Client: The target is an HxlR-family DNA-binding transcriptional regulator from Streptomycetaceae: MNGSGSRIEIGALPGRPCSAAAALQVVGEKWTLLAVREIFFGNHRFEAIARNTGAPRDRLAARLRSLEHAGLVERRPYSERPPRHEYHLTEAGRDLAPVIRALLDWGDRWVHEEPPVVMVHEPAATTDAESRGKGDGSHGHDLDTAWICRTCGEEVVRGSLTVDVRSPGWDRTGPASAPAAP

The starting minibinder is: MSFLEGMTREELQEYMDELLARQKYIDAKNANDNGSPPEEVYDELDDFMEEYIEALDAYEAAQ

Consultant: All the structures and changes in binding I describe are predicted, not measured.

Client: The first round is M49W. The binder's M49 rests against target F46 and R57. Is the edit favourable for binding?

Consultant: No, it is predicted to be unfavourable, so the starting design remains the parent. The variant has no reliable placement on the target. Tryptophan's rigid rings may not fit where flexible methionine does.

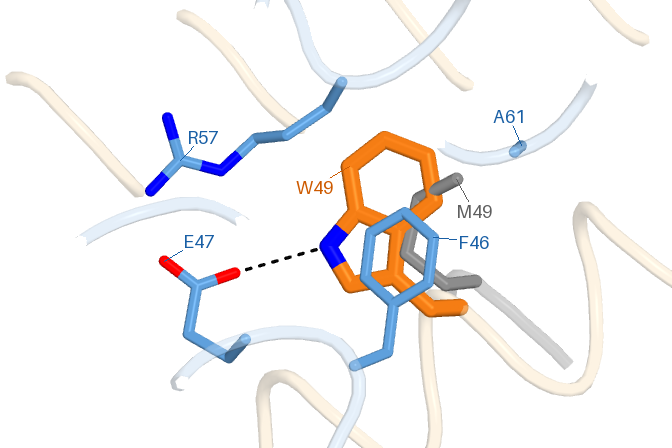
M49W beside target F46, E47, R57 and A61, with the old side chain gray, the new one orange and target residues blue. Each close-up shows one of several predicted models, with close polar atoms joined by dashes; the text counts only contacts that most of the models share.

Client: Next come L20Y, D27V, D46N and D47I. L20 touches target D58, and D27 lies near target E47. D27, D46 and D47 form salt bridges with target R57, R45 and R84 respectively, and D46 hydrogen-bonds to target Y78 and the E47 backbone. What happens to binding?

Consultant: It is predicted to deteriorate sharply, and the parent stays. No dependable complex emerges. Removing several acids that face arginines may be costly, but no single edit can be blamed.

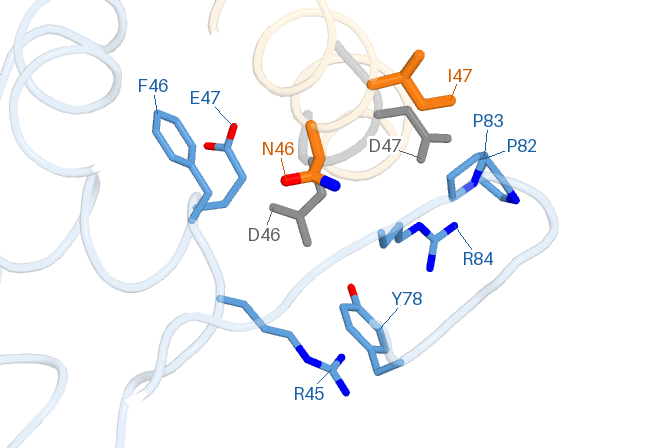
D46N and D47I near target R45, E47, Y78 and R84.

Client: Take D46N alone, changing the acid that contacts target R45, E47 and Y78. True or false: it would impair recognition?

Consultant: False; predicted recognition improves, and this becomes the parent. N46 hydrogen-bonds to target E47 and leans on R84, although binder E39 and D43 also lose their bridges to R45. A neutral amide probably suits the neighbourhood of E47 better than another negative charge. This points to the other edits, or their combination, for the previous loss.

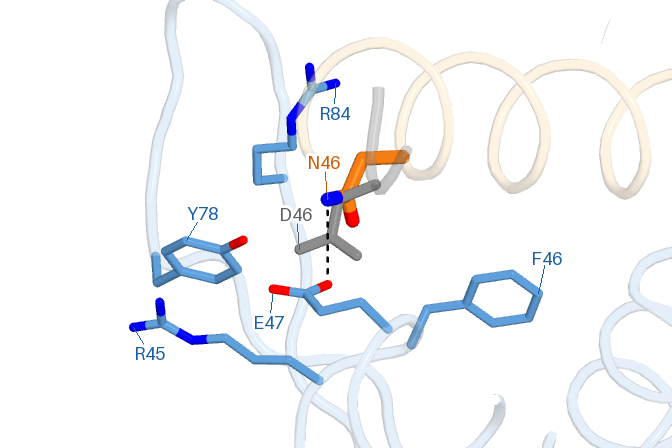
D46N among target R45, F46, E47, Y78 and R84.

Client: Are Y42R and L56W favourable? Y42 lies against target E47, and L56 against target A62 and R65.

Consultant: No, the pair is computed to be unfavourable and is dropped. Both new residues keep those contacts, but R42 sits near target R51. Repulsion between these positive charges could contribute, as could the bulk of W56.

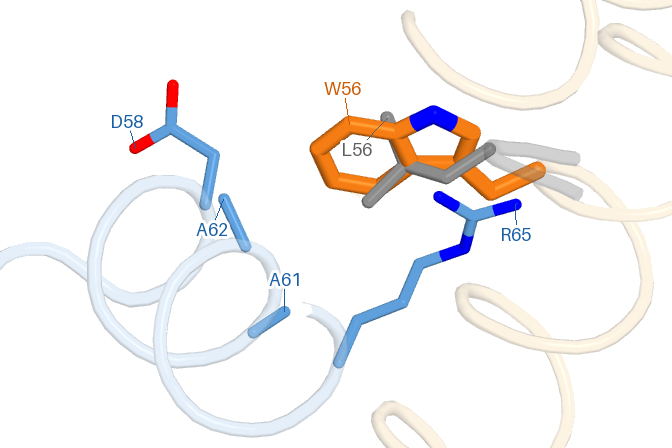
L56W beside target D58, A61, A62 and R65.

Client: What happens with E50S, Y52F, D57E and E60K? E50 bonds with target R75 and H85, and Y52 touches target D58 and A61. D57 and E60 pair with target R65, with D57 also reaching H69.

Consultant: Modelled binding deteriorates greatly, so the parent stands. The binder finds no convincing position. Plausibly, serine gives up the attraction to R75 while lysine repels R65, though the effects aren't separated.

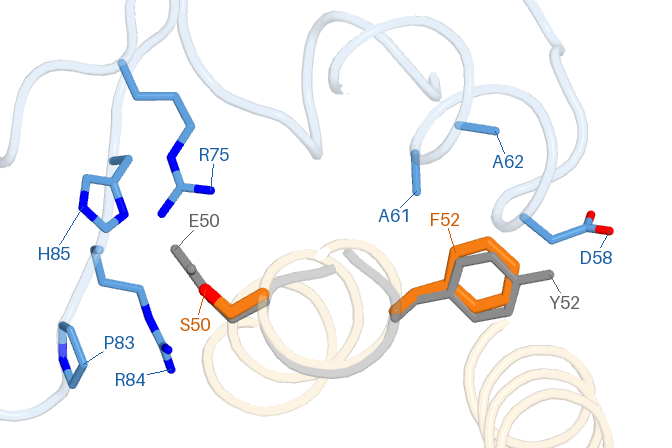
E50S and Y52F, overlaid on the parent's pose, near target D58, A61, R75 and H85.

Client: E50D shortens the acid that reaches target R75 and H85. Would that impair recognition?

Consultant: Yes, severely, according to the prediction, and it isn't kept. No trustworthy bound structure results. The charge is unchanged, so reach or geometry may be the difficulty in this parent.

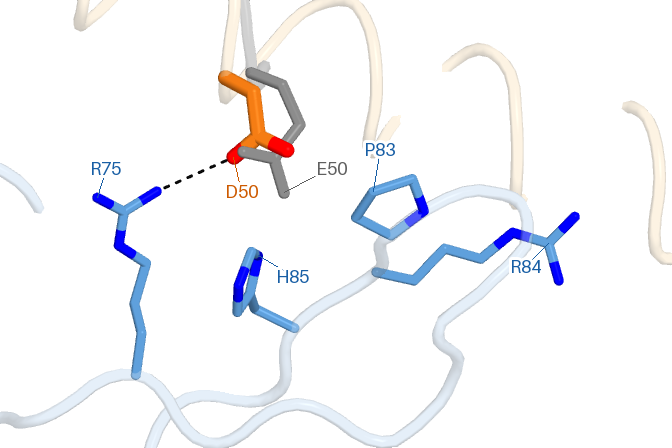
E50D near target R75, P83, R84 and H85.

Client: Is E60H favourable? E60 makes a salt bridge with target R65.

Consultant: No, it is expected to be strongly unfavourable, and the parent is unchanged. The binder's placement becomes uncertain. Histidine is mostly neutral, so losing the bridge may matter in this sequence.

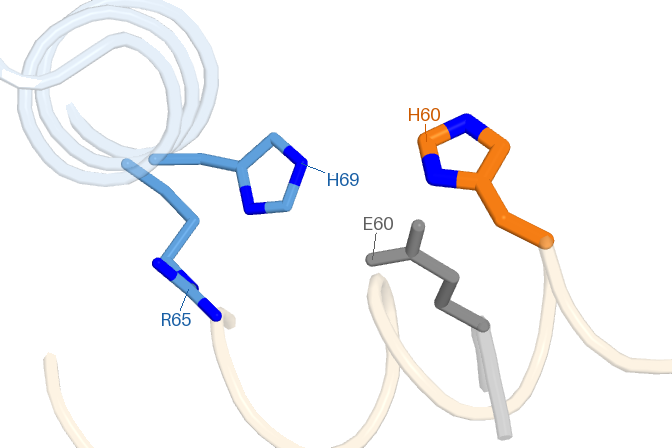
E60H beside target R65 and H69.

Client: What happens to binding with I53M? I53 sits against target A61 and R65.

Consultant: Predicted binding deteriorates, so the parent keeps isoleucine. M53 retains both contacts and also reaches target L64, so the contacts don't explain the loss.

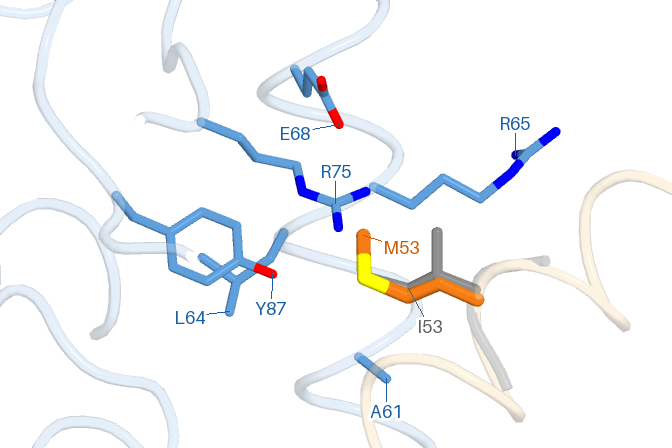
I53M near target A61, L64, R65 and R75.

Client: Consider Q23A and E60H together. Q23 grazes target R57, while E60 has that bridge to R65. Is it true that they would impair recognition?

Consultant: Not true; predicted recognition improves, and both edits enter the parent. A23 nestles against R57, H60 rests on R65, and binder N46 gains a hydrogen bond to the target's E47 backbone. Only Q23A distinguishes this from E60H alone, so it makes the difference when H60 is present. Small, helix-friendly alanine may let the binder's first helix settle closer to R57.

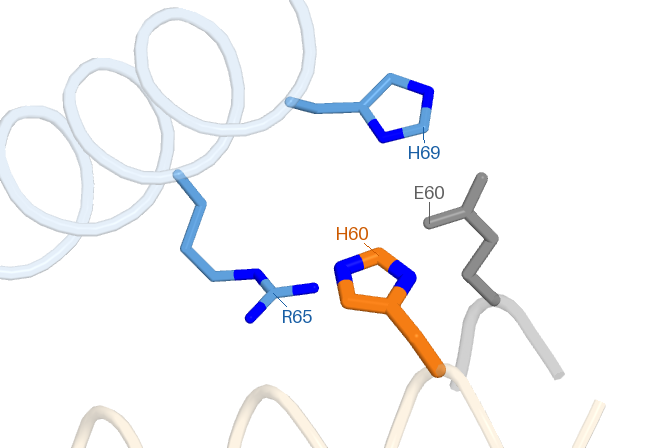
E60H, in the variant also carrying Q23A, beside target R65 and H69.

Client: Are Y42L, D43Q, E50D and E54D favourable together? Y42 touches target E47 and R51, D43 pairs with target R84, and E50 lies along target P83, R84 and H85, hydrogen-bonding to H85. E54 has no consistent partner.

Consultant: Yes, they are computed to be favourable, and all are carried forward. D50 and D54 both form salt bridges with target R75, and D50 keeps the hydrogen bonds to H85. Q43 hydrogen-bonds to target Y78 and rests on R84, while L42 only brushes E47 and R51. E50D was damaging alone in an earlier parent, so its effect seems to depend on context. Perhaps two short acids a helical turn apart hold R75 well, but no edit is isolated here.

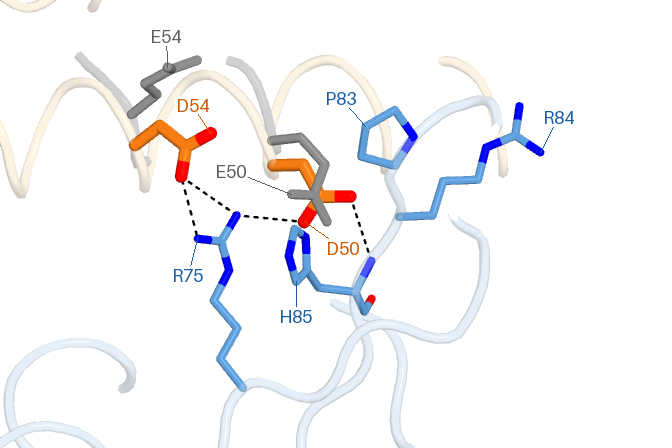
E50D and E54D near target R75, P83, R84 and H85.

Client: What happens when the binder carries D27G and D57K? D27 forms a salt bridge with target R57, and D57 with target R65.

Consultant: Binding is expected to deteriorate steeply, and neither edit is kept. The complex can't be placed with confidence. Both acids are gone; glycine may also loosen the first helix, and lysine probably repels R65.

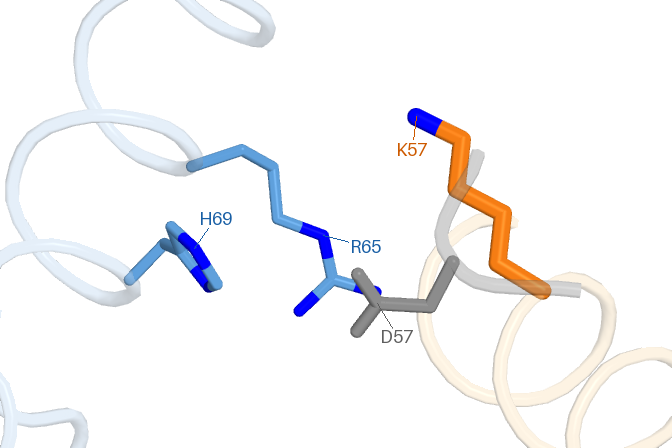
D57K beside target R65 and H69.

Client: Would F48L, I53M and Y59W impair recognition? I53 now touches target F46, A61 and R75, while F48 and Y59 make no lasting contact with the target.

Consultant: No; modelled recognition improves, and this variant becomes the parent. M53 lies against target A61 and R65, and binder H60 gains a hydrogen bond to R65. L48 and W59 still have no steady partners. Since I53M alone hurt earlier, either the changed parent suits methionine or the other edits help indirectly. The contacts don't settle which.

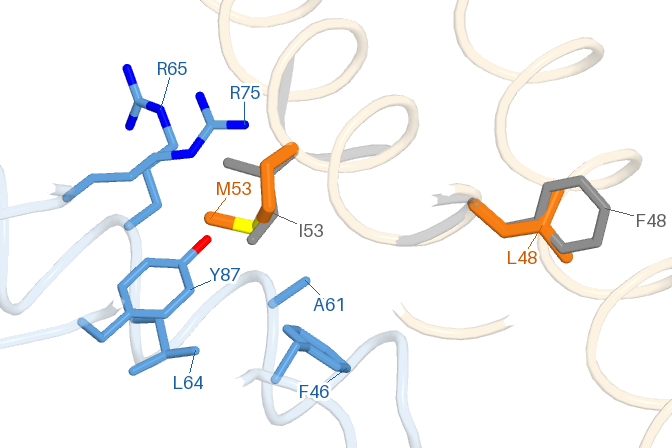
I53M and F48L with target F46, A61, R65 and R75.

Client: Is the set L45Y, M49R, M53V and D54N favourable? L45 touches target E47, M49 target F46 and R57, and M53 target A61 and R65. D54 pairs with target R75.

Consultant: No, it is predicted to be highly unfavourable, so the parent holds. No credible binding arrangement appears. R49 would bring positive charge next to target R57, and N54 cannot form a salt bridge with R75; either could contribute.

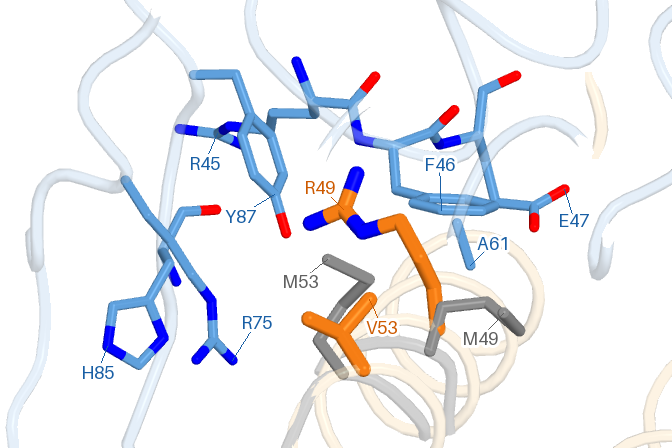
M53V and M49R, overlaid on the parent's pose, near target F46, E47, A61 and R75.

Client: What happens with N46Y, M49K and D50I? N46 hydrogen-bonds to the backbone of target F46 and E47, M49 rests on target F46 and R57, and D50 bonds with target R75 and H85 and touches R84.

Consultant: Computed binding deteriorates greatly, and the edits are discarded. The binder has no well-defined position. Isoleucine cannot replace the side-chain bonds of D50, tyrosine may crowd the target's backbone, and lysine may repel R57, though their shares are unknown.

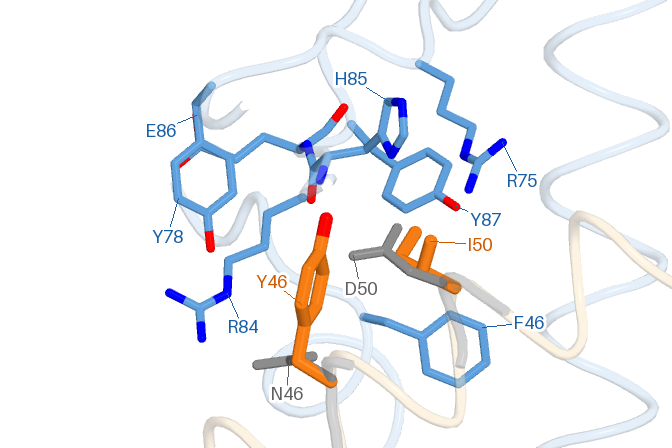
N46Y and D50I, overlaid on the parent's pose, near target F46, R75, Y78, R84 and H85.

Client: True or false: D27P, L45Y, D47H and Y52K would impair recognition? D27 and D47 pair with target R57 and R84 respectively. L45 touches target E47, and Y52 target D58 and A61.

Consultant: True; predicted recognition is badly impaired, and the parent remains. The bound structure is too uncertain to interpret. Proline probably disrupts the first helix, and losing the acids and the Y52 ring may add to the damage.

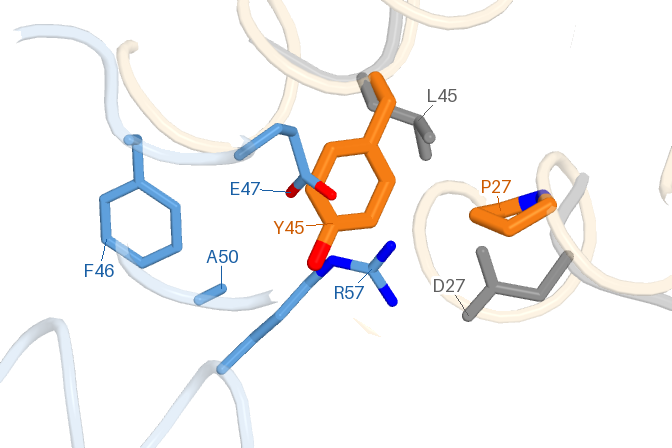
L45Y and D27P, overlaid on the parent's pose, near target F46, E47, A50 and R57.

Client: Is Q43E favourable? Q43 leans on target R84.

Consultant: It is predicted to be about neutral, so the parent keeps glutamine. E43 only skims R84 and forms no salt bridge, which may be why the added charge brings no benefit.

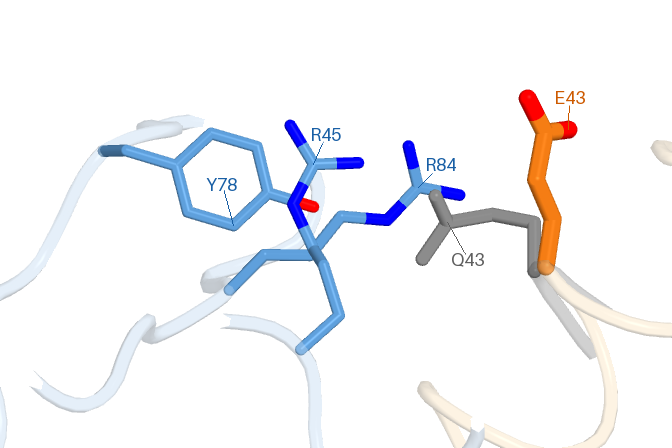
Q43E near target R45, Y78 and R84.

Client: Which design is best overall?

Consultant: The current parent, which is predicted to bind far better than the start, with a confidently modelled interface. It carries Q23A, Y42L, D43Q, D46N, F48L, E50D, I53M, E54D, Y59W and E60H.

Its sequence is: MSFLEGMTREELQEYMDELLARAKYIDAKNANDNGSPPEEVLQELNDLMDEYMDALDAWHAAQ

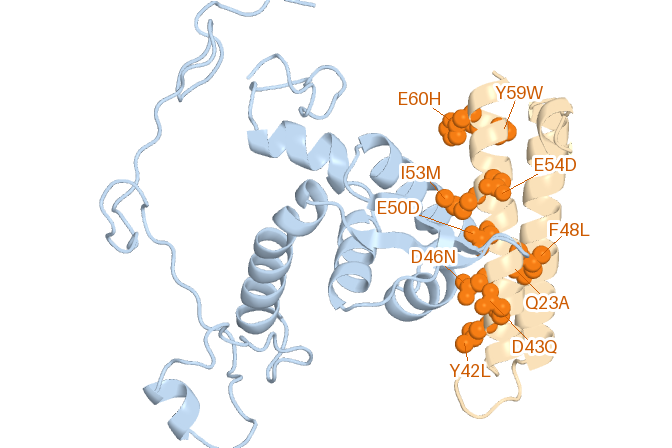
The whole final complex, with the target pale blue, the binder pale orange and side chains that differ from the start as orange spheres.

Client: So what does this target want from a binder?

Consultant: The predictions favour acids placed against its arginines, mostly from the binder's second helix. Binder D47 faces target R84, D50 and D54 face R75, and D57 faces R65, while D27 on the first helix faces R57. Beside target E47, however, they favour neutral asparagine at binder position 46, hydrogen-bonding to the target's backbone.

For packing, they favour small alanine at 23 and flexible methionine at 49, both against target R57. Binder L20, Y52, M53 and L56 cover the target helix bearing D58, A61 and R65. D50, M53 and H60 each fared worse when introduced alone and were kept only alongside other edits, so they may not transfer singly.

The predictions argue against tryptophan at 49. Less certainly, because those edits came in groups, they also argue against positive charges facing the target's arginines, stripping out several paired acids at once, and glycine or proline at 27.